Researcher: The target is a YokE-like PH domain-containing protein from an Anaerolineae bacterium, possibly just one domain of it: MGEKLSLEKIQRELSQHLEPGETLLVCGYGAIGVKSCYIGLSDRRLLLNERTLRDESKGLEEIPLADIAEAQIKKPRLFPLDMYLAGLLMKQRRLWIRTHSGRRLEITLQKLLPVKGNETVAERIMAELQARVPGLAQSS

The starting design is a 75-residue minibinder: MRRARRAFLREFIRFLLNFLDALEEIASGEDEEAARLYELVRRIYLRRARRWGLTREDFERVLREDEDDSLFRRR

Where do they meet?

Modeller: The binder's first helix lies against target Tyr29, Val34, Ser36 and Leu53. Its second covers a helical stretch including Asp82, Met83, Leu89 and Met90, and both reach target Leu113. Its third helix and tail approach target Leu53, Arg54 and Lys58. All structures and binding outcomes here are computed, not measured. Each candidate is compared with the incumbent, the best design so far.

Researcher: How does valine in place of Ala7, in the first helix, alter the interaction?

Modeller: The predicted interaction is enhanced. Alanine only grazes target Val34, while valine brushes Gly33 as well. The larger nonpolar group may fit this edge better, though such light contacts explain little. Val7 is carried forward.

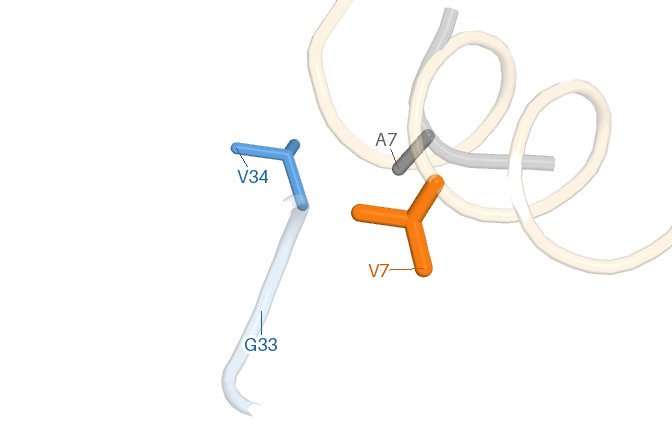
Valine in place of Ala7 near target Gly33 and Val34, with the old side chain gray, the new orange and the target blue. Dashes in these pictures mark polar contacts in a single prediction; the discussion ignores those that don't recur across predictions.

Researcher: What is the outcome with lysine in place of Asp66, in the third helix?

Modeller: Impaired binding is predicted. Aspartate rests against target Thr52 and Leu53 and hydrogen-bonds to the Leu53 backbone. Lysine, longer and oppositely charged, finds no lasting contact, so Asp66 stays.

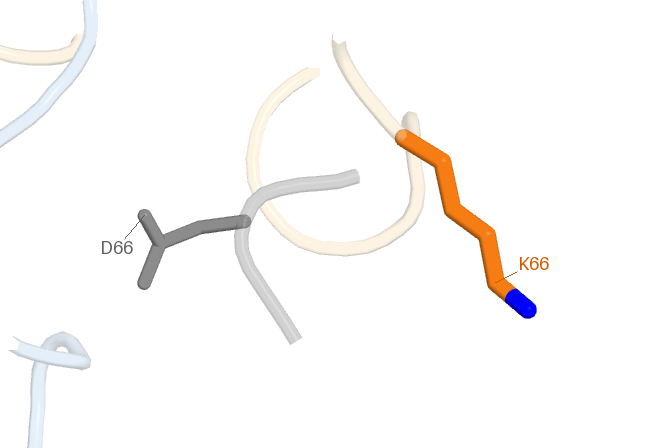
Lysine in place of Asp66, with the old binder overlaid on the new pose and no target residue near enough to draw.

Researcher: Is phenylalanine in place of Ile44, in the second helix, tolerated without loss of affinity?

Modeller: No, predicted affinity falls. Isoleucine nestles against target Asp82, Leu85 and Ala86. The ring keeps Ala86 but shifts toward Leu89, which binder Val41 stops touching. Despite new polar contacts elsewhere, the aromatic shape seems a poorer fit here.

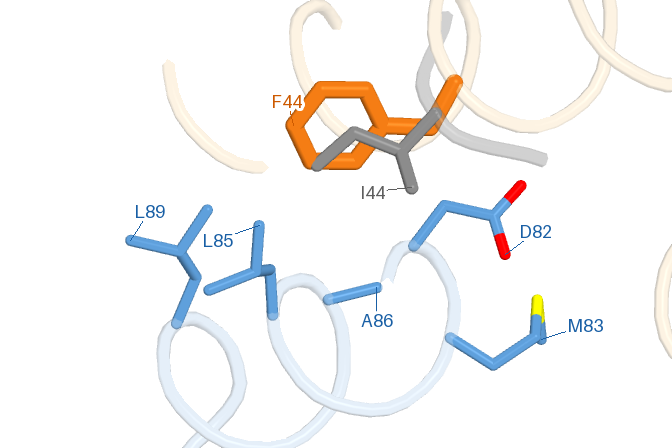
Phenylalanine in place of Ile44, with target Asp82, Met83, Leu85, Ala86 and Leu89.

Researcher: I need a binder at least as good as the incumbent. Does glutamine in place of Asp66 clear that bar?

Modeller: No, it is predicted to fall far short. The contacts with target Thr52 and Leu53 vanish again. Since a neutral residue also loses them, lysine's positive charge is unlikely to be the whole explanation. The site probably favors aspartate's short reach, its negative charge, or both.

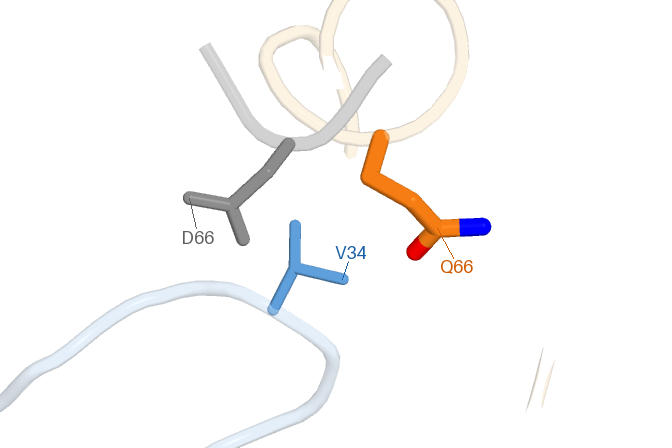
Glutamine in place of Asp66 near target Val34, with the old binder overlaid on the new pose.

Researcher: What does glutamate in place of Tyr45, in the second helix, do to the interaction?

Modeller: The modelled interaction is greatly diminished. Tyrosine lies against target Met83, whereas the glutamate candidate cannot be placed reliably, leaving its contacts unknown. Plausibly, a charge is a poor substitute for a ring covering that nonpolar side chain.

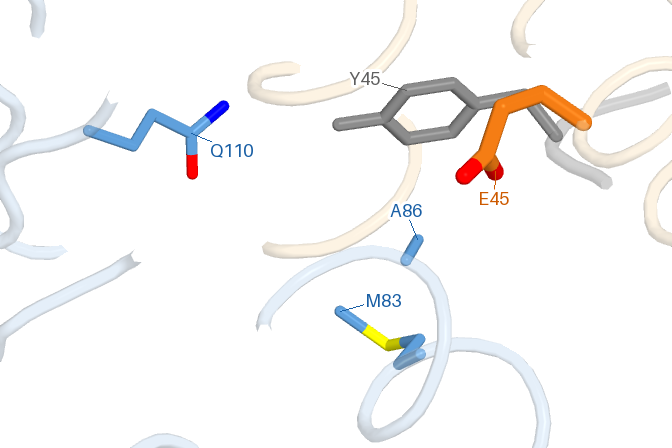
Glutamate in place of Tyr45, with target Met83, Ala86 and Gln110.

Researcher: Characterise the outcome of tyrosine in place of Arg10, in the first helix.

Modeller: Predicted binding improves. Arginine touches target Val34 and Leu53 and hydrogen-bonds to the Val34 backbone. Tyrosine gives up that bond but keeps the packing, and binder Asp21 gains a bond to the target Leu5 backbone. A ring may suit these nonpolar neighbors better than a charged chain. Tyr10 joins Val7 in the incumbent.

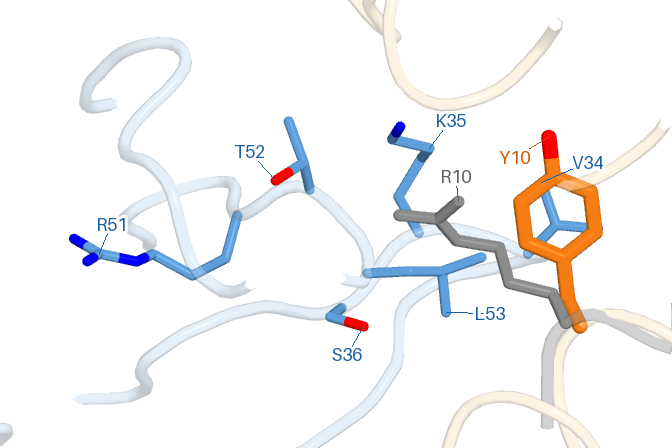
Tyrosine in place of Arg10, with target Val34, Lys35, Ser36 and Leu53.

Researcher: Is tryptophan in place of Asp69, in the tail, tolerated?

Modeller: Yes, with predicted affinity about unchanged. Aspartate only skims target Lys35, Glu50 and Lys58, while tryptophan leans on Lys58. The flexible tail probably absorbs the bulk without profiting from it. The incumbent keeps Asp69.

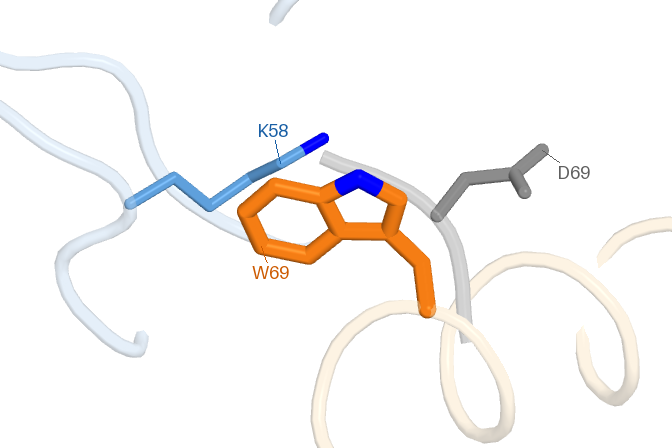
Tryptophan in place of Asp69 beside target Lys58, with the old binder overlaid on the new pose.

Researcher: Does asparagine in place of Arg48, in the second helix, at least match the incumbent?

Modeller: No, the prediction falls short. Arginine forms a salt bridge with target Asp82 and lies along Pro80 and Met83. Asparagine keeps Met83 and hydrogen-bonds to Asp82 but misses Pro80. Binder Arg47 picks up a salt bridge to Asp82, apparently without making up for the lost reach and charge.

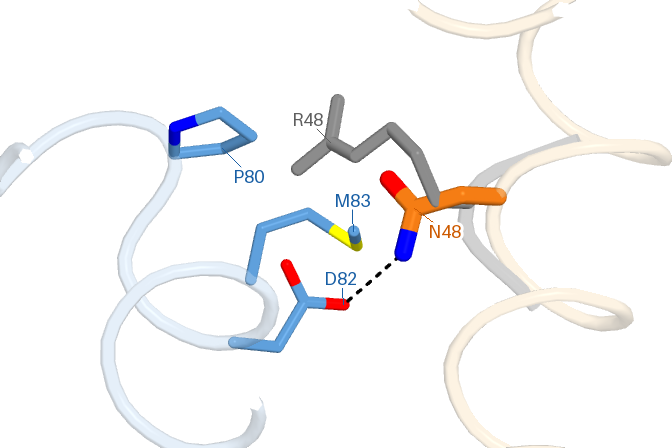
Asparagine in place of Arg48, with target Pro80, Asp82 and Met83.

Researcher: How does isoleucine in place of Leu40, in the same helix, affect the interaction?

Modeller: The predicted interaction is essentially unaltered. Leucine sits against target Leu89, which isoleucine hardly reaches, suggesting that this contact contributes little. Leu40 stays.

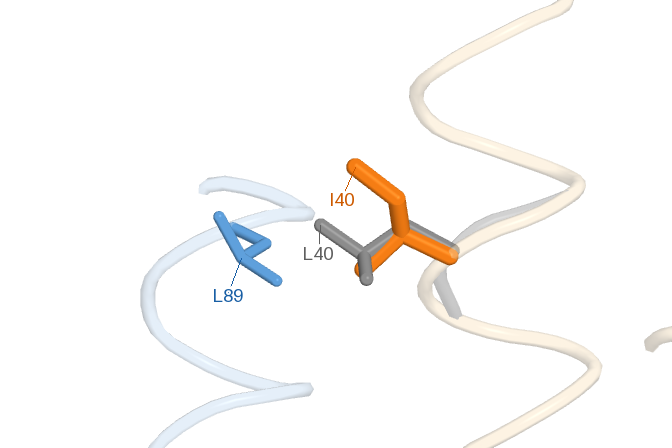
Isoleucine in place of Leu40 beside target Leu89.

Researcher: What is the outcome with tyrosine in place of Leu17, in the first helix?

Modeller: Improved binding is predicted. Tyrosine preserves leucine's contact with target Leu53 and adds a hydrogen bond to Arg54. A ring with a polar tip seems suited to a nonpolar patch with a charged rim. Elsewhere, binder Asp69 gains a backbone bond to target Lys35, and binder Leu40 leaves Leu89. Tyr17 is carried forward with Val7 and Tyr10.

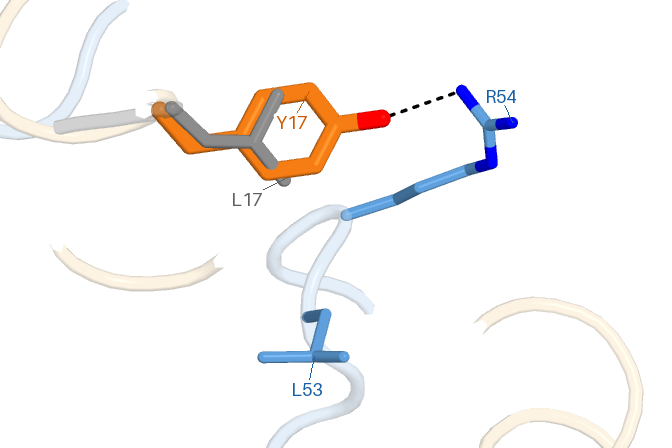
Tyrosine in place of Leu17, with target Leu53 and Arg54.

Researcher: Can the tail take valine in place of Leu71 without losing affinity?

Modeller: Yes, predicted affinity holds about level. Both residues touch target Ile32 and Lys35 and bond to Glu50 through their backbone. Binder Tyr17 loses its bond to target Arg54, so that bond alone may not explain tyrosine's advantage. Leu71 stays.

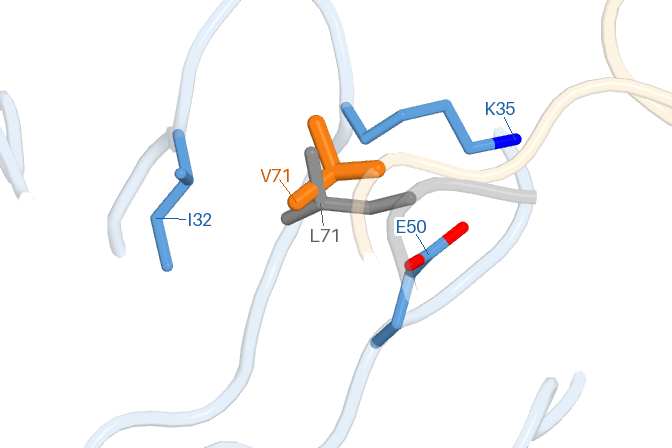
Valine in place of Leu71, with target Ile32, Lys35 and Glu50.

Researcher: Is histidine in place of Ser70, next door, at least as good as the incumbent?

Modeller: Yes, it roughly matches it in the prediction. Serine's hydrogen bond to target Glu50 gives way to histidine's contact with Lys58, apparently an even trade. Ser70 is retained.

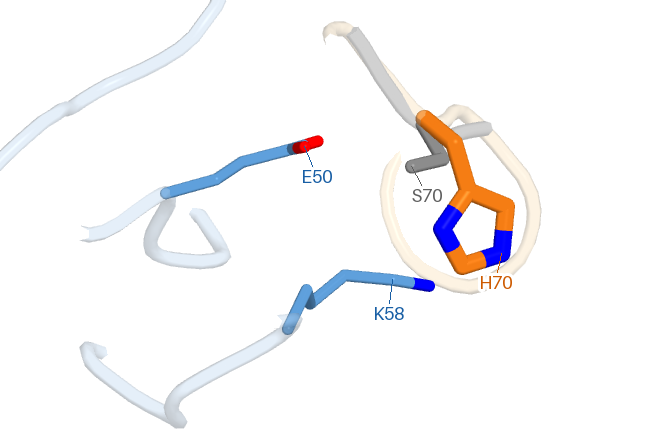
Histidine in place of Ser70, with target Glu50 and Lys58.

Researcher: How does methionine in place of Leu71 change the interaction?

Modeller: It leaves the modelled interaction much the same. The longer chain keeps leucine's contacts and also lies against target Cys37 and Glu50, while the bond from binder Tyr17 to target Arg54 again disappears. Extra contact brings no net gain, and the incumbent stands.

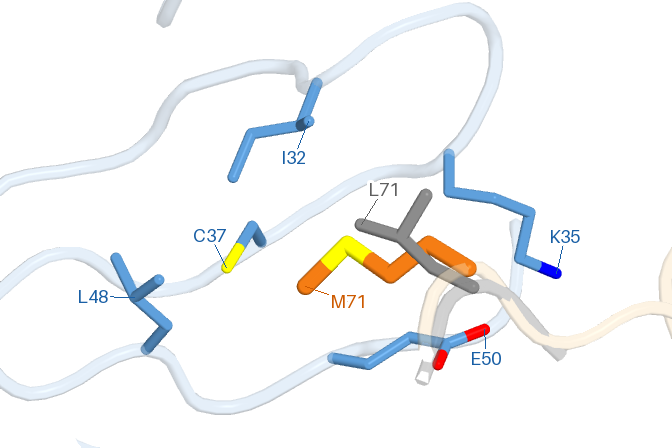
Methionine in place of Leu71, with target Ile32, Lys35, Cys37, Leu48 and Glu50.

Researcher: Characterise the outcome of tyrosine in place of Phe19, in the first helix.

Modeller: Predicted binding is about unchanged. Neither ring makes lasting contact with the target, so the added hydroxyl presumably has nothing there to engage. Phe19 stays.

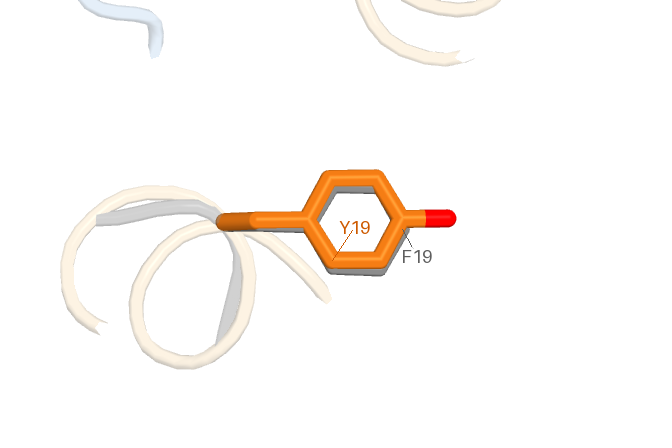
Tyrosine in place of Phe19, with no target residue near enough to draw.

Researcher: Is tryptophan in place of Phe72, in the tail, tolerated?

Modeller: Yes, with similar predicted affinity. Either ring lies across target Leu48, Glu50 and Glu61. The larger one finds no new partner, so phenylalanine seems sufficient and is kept.

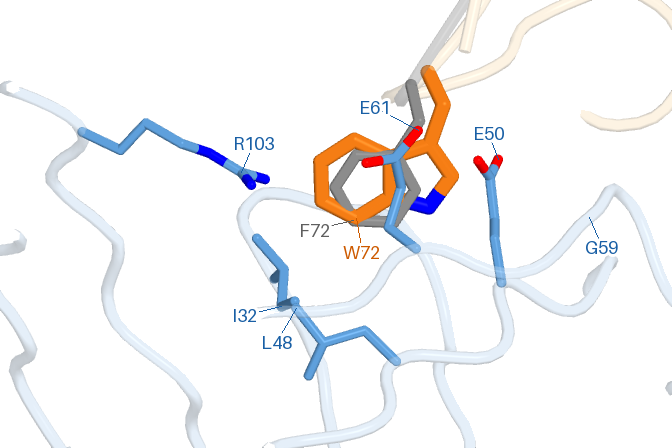
Tryptophan in place of Phe72, with target Leu48, Glu50, Glu61 and Arg103.

Researcher: Does histidine in place of Leu71 clear the incumbent's bar?

Modeller: Yes, it is predicted to be about level, and is not adopted. Histidine touches target Val34 and Lys35, giving up Ile32 and the backbone bond to Glu50. With valine and methionine also neutral, this position appears permissive.

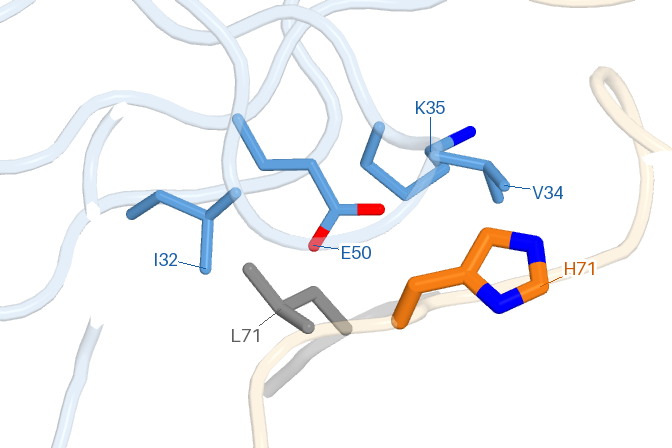
Histidine in place of Leu71, with target Ile32, Val34, Lys35 and Glu50.

Researcher: What does glutamine in place of Glu25, in the first helix, do to the interaction?

Modeller: The predicted interaction hardly changes. Glutamate just grazes target Leu113, whereas glutamine, whose amide can donate a hydrogen bond, bonds to its backbone. That may merely replace a bond to water. Glu25 stays.

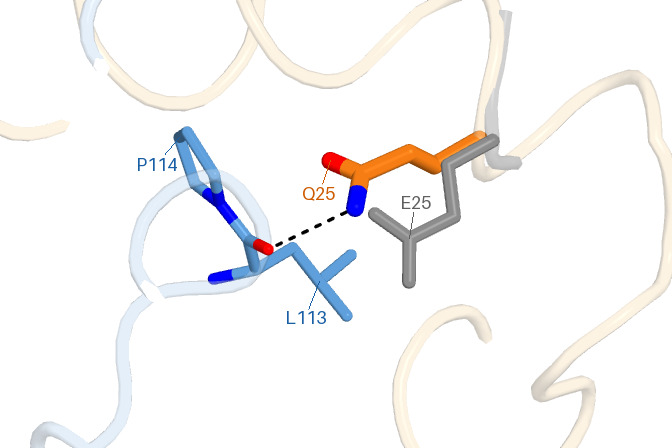
Glutamine in place of Glu25, with target Leu113 and Pro114.

Researcher: What is the outcome with glutamate in place of Arg14, in the same helix?

Modeller: Predicted binding is severely impaired. Arginine lies against target Tyr29 and hydrogen-bonds to Ser36 and the Val34 backbone. Glutamate keeps Tyr29 and Ser36 but loses the backbone bond, probably because it cannot donate to a carbonyl. Binder Asp21 and Tyr38 also lose contact with target Leu5 and Leu112, respectively. The charge reversal may matter too. Arg14 is retained.

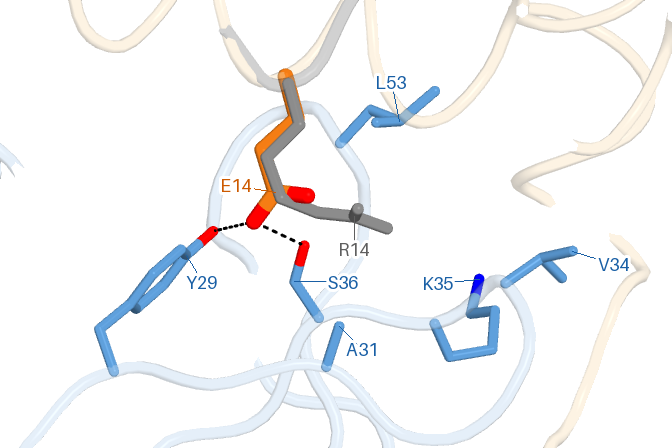
Glutamate in place of Arg14, with target Tyr29, Val34, Ser36 and Leu53.

Researcher: Which design is best overall?

Modeller: The one with Val7, Tyr10 and Tyr17, which has a confidently modelled interface and is predicted to bind far better than the start: MRRARRVFLYEFIRFLYNFLDALEEIASGEDEEAARLYELVRRIYLRRARRWGLTREDFERVLREDEDDSLFRRR

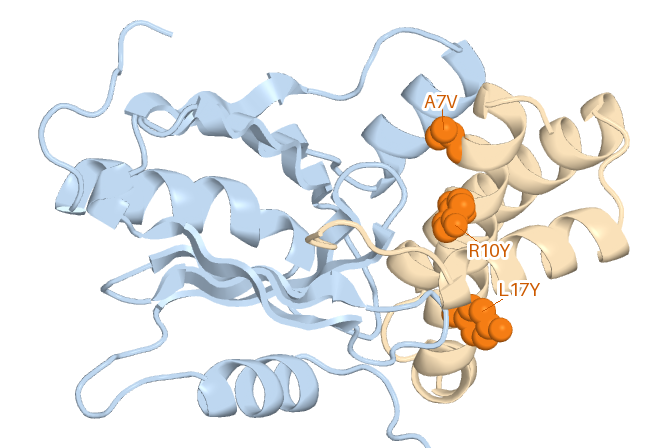
The final complex, with the target pale blue, the binder pale orange and the side chains that differ from the start as orange spheres.

Researcher: What does this target want from a binder?

Modeller: The predictions favor nonpolar cover over target Val34 and Leu53, from valine at binder position 7 and tyrosines at 10 and 17. Against the target's helical stretch, they favor branched Ile44 near Leu85 and Ala86, and aromatic Tyr45 on Met83. Binder Tyr38 and Val41 extend that surface toward target Met90 and Leu113, though neither is varied here.

They also favor keeping particular charged residues: binder Arg14 donating to the target's Val34 backbone, Arg48 reaching Asp82, and the short, acidic Asp66 bonding to the Leu53 backbone and pairing with Lys35.

The replacements to avoid, as modelled, are glutamate at binder position 14 or 45, lysine or glutamine at 66, phenylalanine at 44 and asparagine at 48. Positions 19, 25, 40 and 69 to 72 accept the replacements tried without predicted gain, even where a new contact appears.